# Designing a minibinder against a phage tail protein

How does a helical protein grip a surface made mostly of loops? This site on a phage tail protein mixes exposed nonpolar side chains with backbone groups that need hydrogen-bond partners. A binder has to cover the former without stripping water from the latter and leaving them unpaired.

The target sequence, possibly one domain of the protein, is: MLKTKTVYQTDPNGLYLYPVEANELALAEGFFNVPYGAHEDQPPAAPAGFVVARIGGAWELAADYREVDLWLVESGESYVPGNEAVVDGVKVSYPGWGVLPAWLTQVEPTPSPAEASA

The 94-residue starting binder is: SLEGITLKEAAELMIEIIDLQINNPFMSEEEAEEIREEFRERLEIALEEGGKEGILEIFDDAIEFLKYLGEGYESNIEALIFVLETAKEEIKKQ

A model of the two together, with the target as the first chain:
Amino acid sequence: MLKTKTVYQTDPNGLYLYPVEANELALAEGFFNVPYGAHEDQPPAAPAGFVVARIGGAWELAADYREVDLWLVESGESYVPGNEAVVDGVKVSYPGWGVLPAWLTQVEPTPSPAEASA
Amino acid sequence: SLEGITLKEAAELMIEIIDLQINNPFMSEEEAEEIREEFRERLEIALEEGGKEGILEIFDDAIEFLKYLGEGYESNIEALIFVLETAKEEIKKQ
């Protein structure tokens, strides 16, 4: 009888996505076909406002900002997690979770008087 | 068991492993399809010609590919490499 084990899938940034079942290989007893980027140790439960991510070979809780309005500090423009931004000539991106980078703010910018309604 | 594995069984094992390692959130569907089709086509030709040497060459490429994947991210890919290396050695005995 072929066995299965539950493994825990991540995305390229290390965000825990969902559990999957890895099948034992019929011709290689004791070896499981674990998908790339999946881990065998169970992630902790995440409280509201947090996600779980794979960091440095371990599961860690991280703040979840994906449902929070964010703005670029320099321009005051709205920022959508995952989008590319240029900061000091360097291309950067924020996945929407983890330590909020210094180039993003949760404080809604004040409209410029020159740009007020026409 | 890997002992006594046939060329057809070895090809099916290789595809089973490769397919799962490319069908995931880390790779686009287009890139994964290209890799899958390349391995499947090469294996089909080698099997049709009864070529032990052809199968062994494809195994070398599959193992190299898995080693490349293992360099890019923390994963349990070493066990799968061991399985493929073991199957390769069983084929060489034939």

All structures and binding outcomes here are computed, and none is measured.

In the starting model, binder residues L2, I5, L13, I17, A79, F82 and V83 cover the nonpolar patch formed by target L25, L27, A28 and F31. Binder Q21 hydrogen-bonds to target N33 and the backbone of V34 and Y36, while binder P25 and F26 reach toward target Q9 to P12. Each variant is made from the best design so far, and its mutations are carried forward only if it comes out ahead.

## Helix 1 and its flanking loops

What does E9->L do in the binder's first helix? Predicted binding is unchanged. Leucine might suit target L27 better than a charged glutamate, but both only graze it, so there is probably little new surface to bury. Elsewhere, binder Y73 loses its packing against target Y36 and G37, and binder N76 its hydrogen bond to target E40.

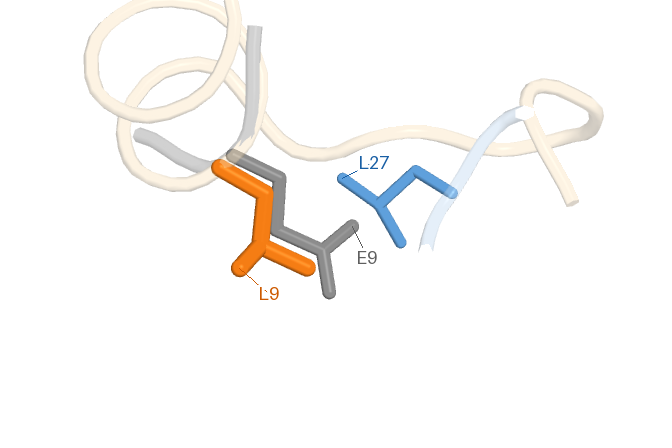
E9->L is shown near target L27, with the old side chain gray, the new one orange and target residues blue. In every panel, a dashed line is a polar contact in that particular model; the text goes by what most predictions agree on, which may be fewer bonds.

How does E16->I + F26->H + A79->M compare? It comes out level in the prediction. Binder I16 gives up contact with target L25 but keeps the backbone hydrogen bond to N33. In the loop, binder H26 covers the same target residues as phenylalanine (T10, D11, P12, Y36 and G37) and adds hydrogen bonds to T10 and the D11 backbone. Binder M79 still meets target F31. Gains and losses may cancel, or each may be small.

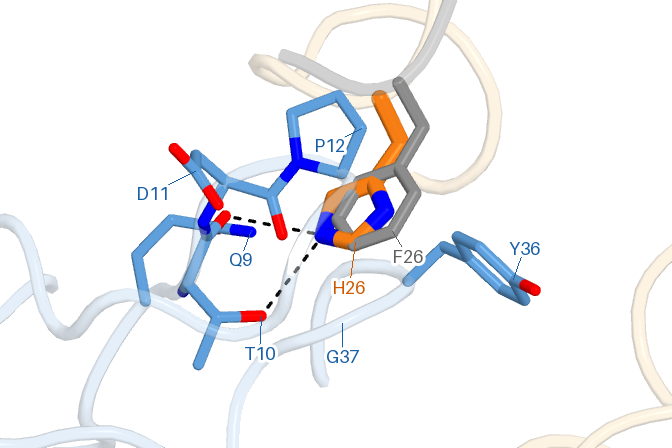
F26->H is shown among target T10, D11, P12, Y36 and G37.

What follows from L2->F + L20->V + N24->M? Predicted binding stays about the same. Binder F2 still rests on target L27 and A28, although binder residues 1 and 2 lose their backbone hydrogen bonds to L27. The shorter V20 still reaches target N33 and P35, and M24 lies against target Y36, which asparagine only brushed. This extra nonpolar contact brings no net gain here.

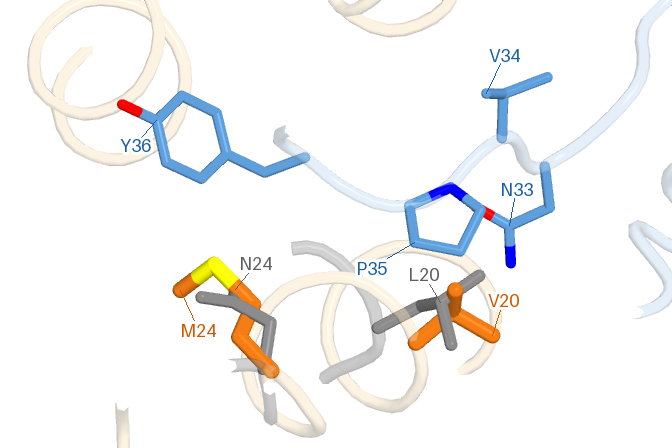
L20->V + N24->M is shown beside target N33, V34, P35 and Y36.

What about N24->T in the loop after helix 1? Predicted binding is improved, and this becomes the best design so far. Threonine makes only glancing contact with target Q9, P35 and Y36, so the contacts do not explain the gain. Its branched side chain may favor a useful shape in the loop that carries binder P25 and F26.

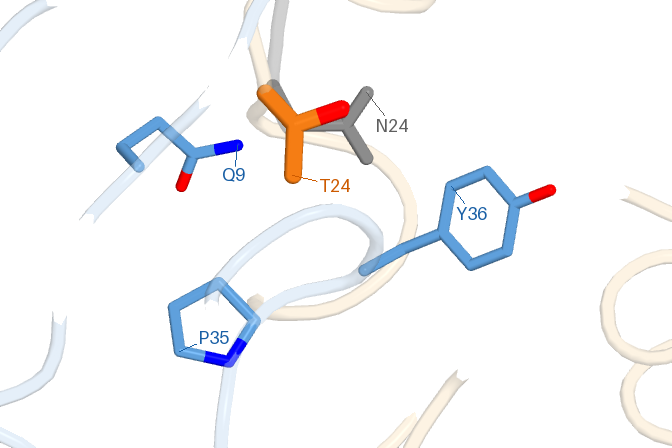
N24->T is shown near target Q9, P35 and Y36.

## Helix 4 and the loop that faces it across the site

With T24 in place, what does S75->E do to the binder's fourth helix? The prediction shows no real change. Serine touches target Y36, whereas glutamate has no lasting partner. Binder E74 and I77 take over the contact with Y36, and E74 leaves target H39 and its salt bridge with R54. This edge seems able to settle in more than one way.

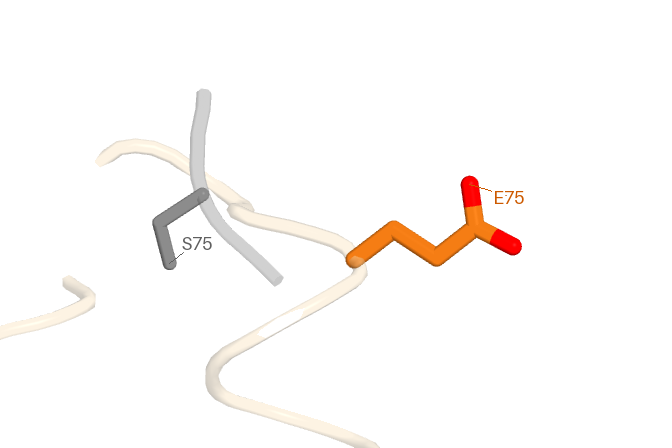
S75->E is shown with the old binder overlaid on the new pose and no target residue close enough to draw.

How does L2->Y + F26->N + A79->N fare? It is expected to be a much weaker binder. Binder Y2 keeps target A28 but loses both the packing and the backbone hydrogen bond with L27. Binder N26 retains target P12 and Y36 but lets go of T10, D11 and G37, and N79 sets a polar amide against target F31. The E74 salt bridge to target R54 also disappears. Losing the broad ring at position 26 is a plausible cause, but the three mutations cannot be separated.

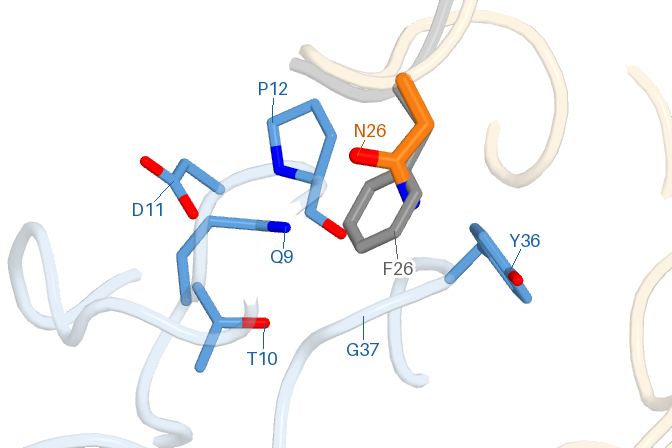
F26->N is shown among target T10, D11, P12, Y36 and G37.

What is the effect of L13->E + L20->F + V83->T? Predicted binding is reduced. Binder E13 leaves target L25 for A26 and L27, hydrogen-bonding to the A26 backbone. Binder T83 loses target L25 and F31, lying on L27 and A28 instead, while the bulkier F20 still meets target N33 and P35. Binder L80 picks up target L25 and N33, but the N-terminal backbone bonds to L27 go. Making two groups more polar at once may suit this greasy patch poorly, though crowding by F20 could also contribute.

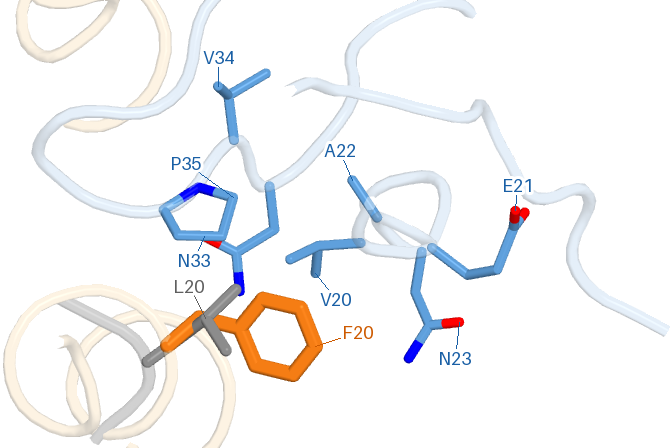
L20->F is shown beside target N33, V34 and P35 and the stretch from V20 to N23.

Where does L20->V + F26->Y + S75->E land? It comes out ahead in the prediction, and all three mutations join T24 in the best design so far. Binder Y26 keeps the ring's contacts and adds hydrogen bonds to target T10 and the D11 backbone. Binder V20 preserves contact with target N33 and P35, and E75 again leaves target Y36 to binder E74 and I77. A ring with a hydroxyl suits a site lined by both proline and polar groups, but this variant does not isolate its contribution.

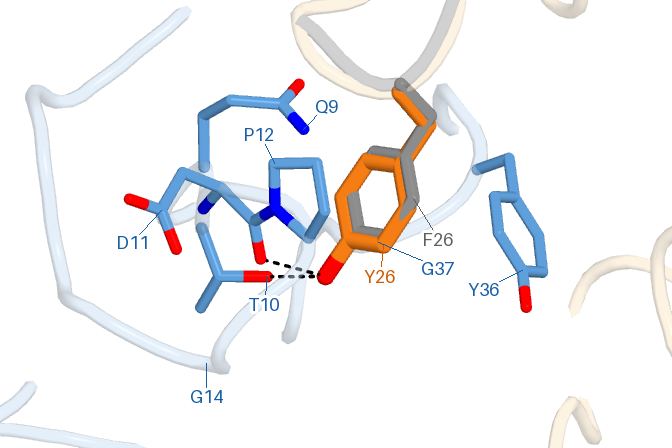
F26->Y is shown among target T10, D11, P12, G14, Y36 and G37.

## Helix 3 and the rim around target Y36

Does Y68->D in the binder's third helix matter? Predicted binding is unchanged. Neither side chain has a persistent target contact, which probably explains why even trading a large ring for a small acid has so little effect.

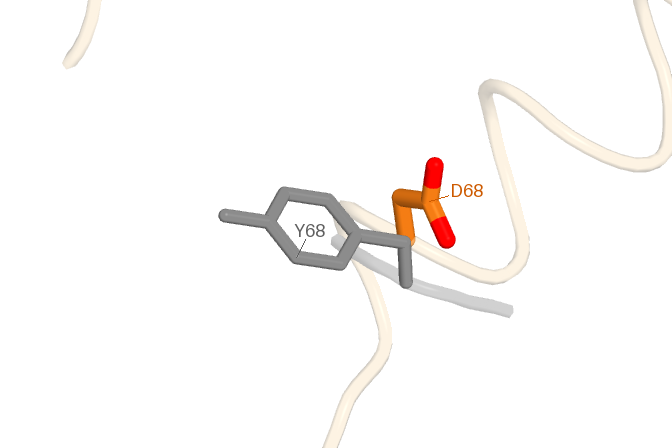
Y68->D is shown with no target residue close enough to draw.

What happens with N23->R + L56->I + F59->I? The variant neither gains nor loses ground in the prediction. The loop position and both helix 3 positions stay clear of the target before and after, so any effect would probably have to act through the binder's own fold.

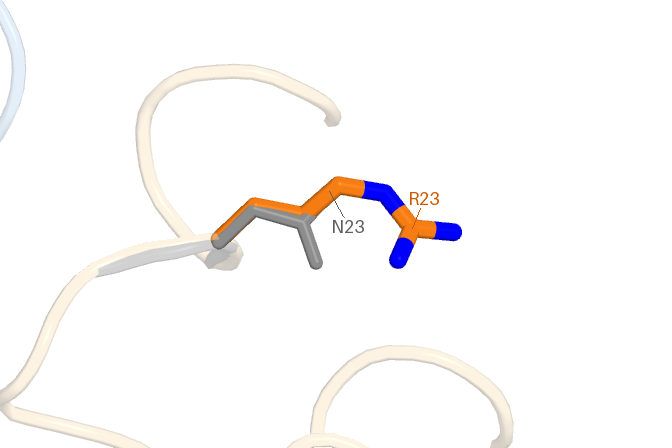
N23->R is shown with no target residue close enough to draw.

How does Y26->F + N76->P + I77->L perform? Predicted binding holds steady. Binder F26 loses the hydroxyl's hydrogen bonds but keeps the ring's packing. Binder P76 gives up target V34, and L77 rests on target Y36 as isoleucine did. Unless the other mutations compensate, the ring matters more than its hydroxyl, which is reason for caution in crediting tyrosine with the earlier gain.

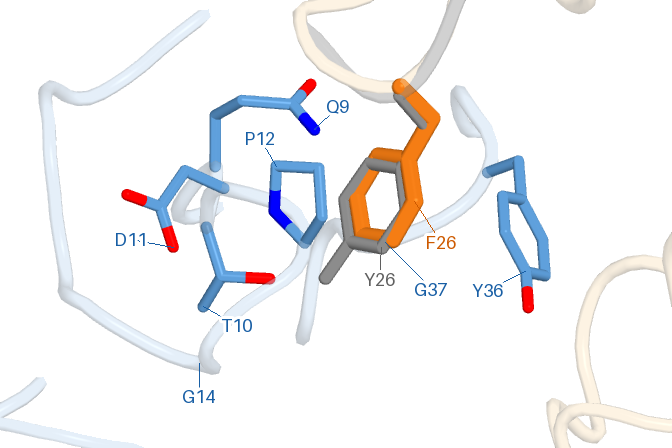
Y26->F is shown among target T10, D11, P12, G14, Y36 and G37.

What does I77->P do early in helix 4? The prediction is essentially the same. Proline still touches target Y36, binder Y73 replaces E74 against that ring, and binder E75 hydrogen-bonds to target H39. Proline often disrupts helices, but is more easily accommodated in their first turn, which may apply here.

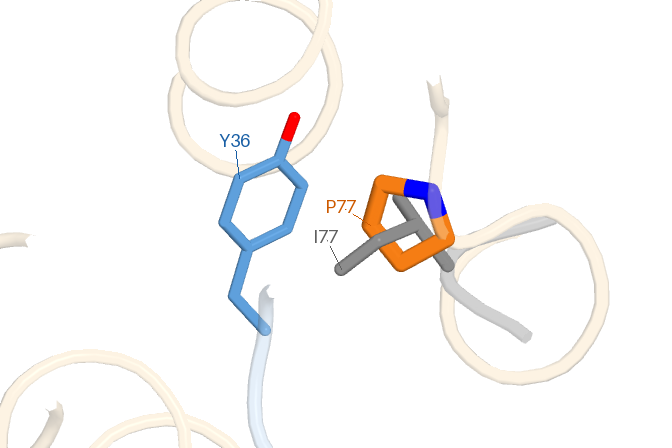
I77->P is shown beside target Y36.

## Along helix 1, from target L27 to Y36

What comes of S1->T + E9->F + L13->N? Predicted binding is about level. Binder T1 loses contact, and the N-terminal backbone bonds to target L27 disappear. Binder N13 moves from target L25 to L27, and binder E16 also leaves L25, but F9 now covers target A26 and L27. The new ring may offset these losses. Either way, leucine at position 13 is not indispensable.

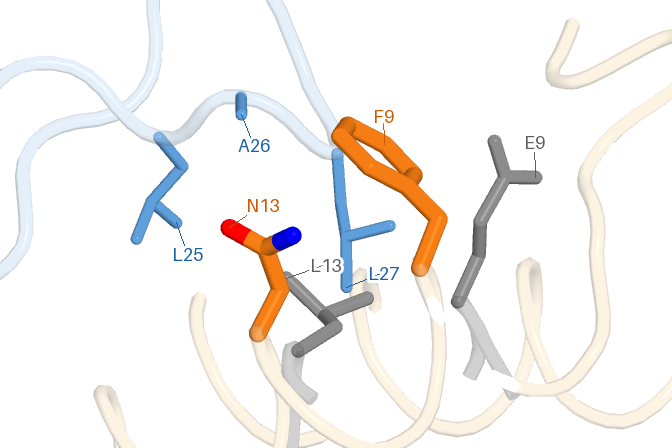
L13->N + E9->F is shown beside target L25, A26 and L27.

Does E12->M make a difference? It leaves predicted binding unchanged. Neither residue settles against the target, so methionine's nonpolar chain apparently has nothing there to cover.

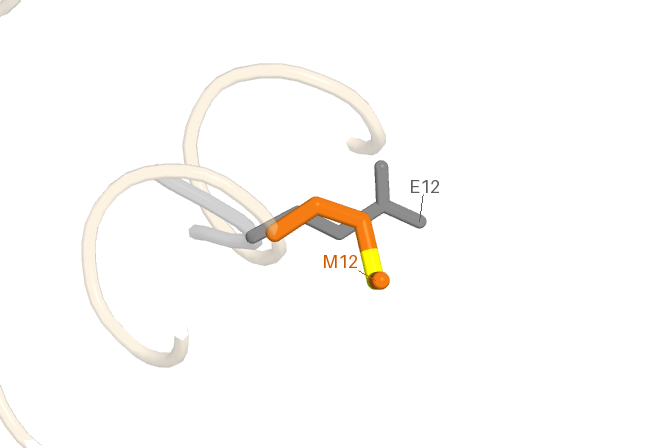
E12->M is shown with no target residue close enough to draw.

How does the binder's loop respond to P25->F? The variant falls behind in the prediction. Proline lies against target Q9, D11 and L17, whereas phenylalanine leaves these for target Y36. Next door, binder Y26 loses its packing on target T10 and its hydrogen bonds to T10 and D11. This single mutation suggests that proline's compact, rigid ring both fits the surface and holds its neighbor in position.

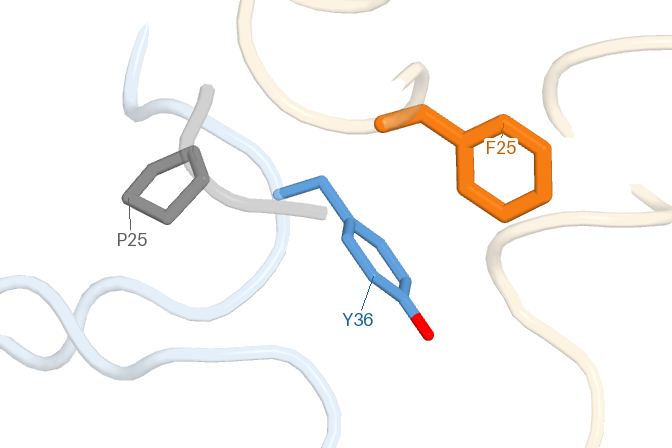
P25->F is shown near target Y36, with the old binder overlaid on the new pose.

What does E16->Q + E74->R + F82->Y bring? Predicted binding is much as before. Binder Q16 keeps target L25 and the backbone bond to N33, suggesting that the charge is unnecessary. Binder Y82 still meets target F31. Binder R74 leaves target Y36, while binder Y73 gains contact with Y36 and H39, another exchange of partners at this rim.

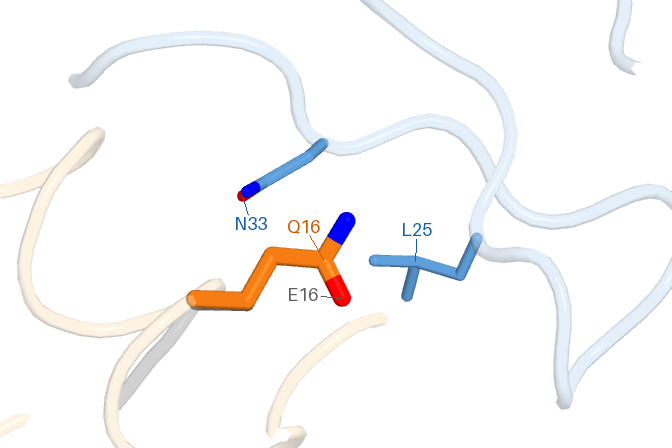
E16->Q is shown beside target L25 and N33.

## What this target wants

The best design overall carries L20->V + N24->T + F26->Y + S75->E. It is expected to be a stronger binder than the starting design, and its interface is modelled with confidence.

Its sequence is: SLEGITLKEAAELMIEIIDVQINTPYMSEEEAEEIREEFRERLEIALEEGGKEGILEIFDDAIEFLKYLGEGYEENIEALIFVLETAKEEIKKQ

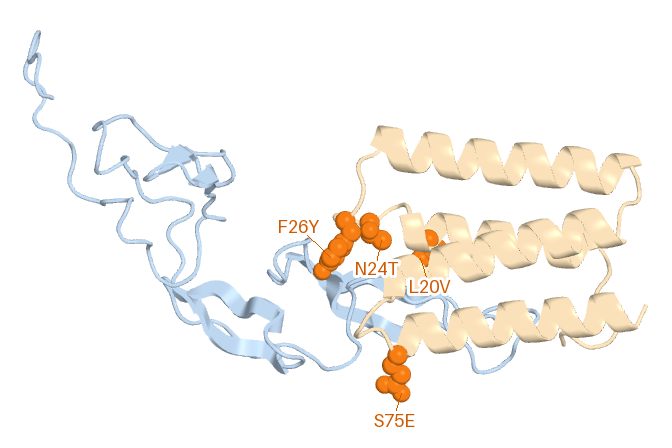
The final complex has the target in pale blue, the binder in pale orange and side chains that differ from the start as orange spheres.

The predictions favor a well-shaped binder loop, with threonine at 24, proline at 25 against target Q9, D11 and L17, and an aromatic ring at 26 between target P12 and Y36. Tyrosine adds hydrogen bonds there, though phenylalanine and histidine also appear in variants that hold their ground.

They also favor a largely nonpolar cover for target L25, L27, A28 and F31, supplied by binder positions 2, 5, 13, 17, 79, 82 and 83. Between these regions, valine or leucine at 20 meets target N33 and P35. Binder Q21 hydrogen-bonds to the same target loop, though it is never mutated and its importance is untested. The rim from binder 74 to 77 accepts varied side chains, and mutations away from the target bring no predicted gain.

The clearest thing to avoid is a bulky ring in place of binder P25. With less certainty, since these changes come in groups, the predictions also discourage a small amide at 26 and several polar substitutions at once over the nonpolar patch.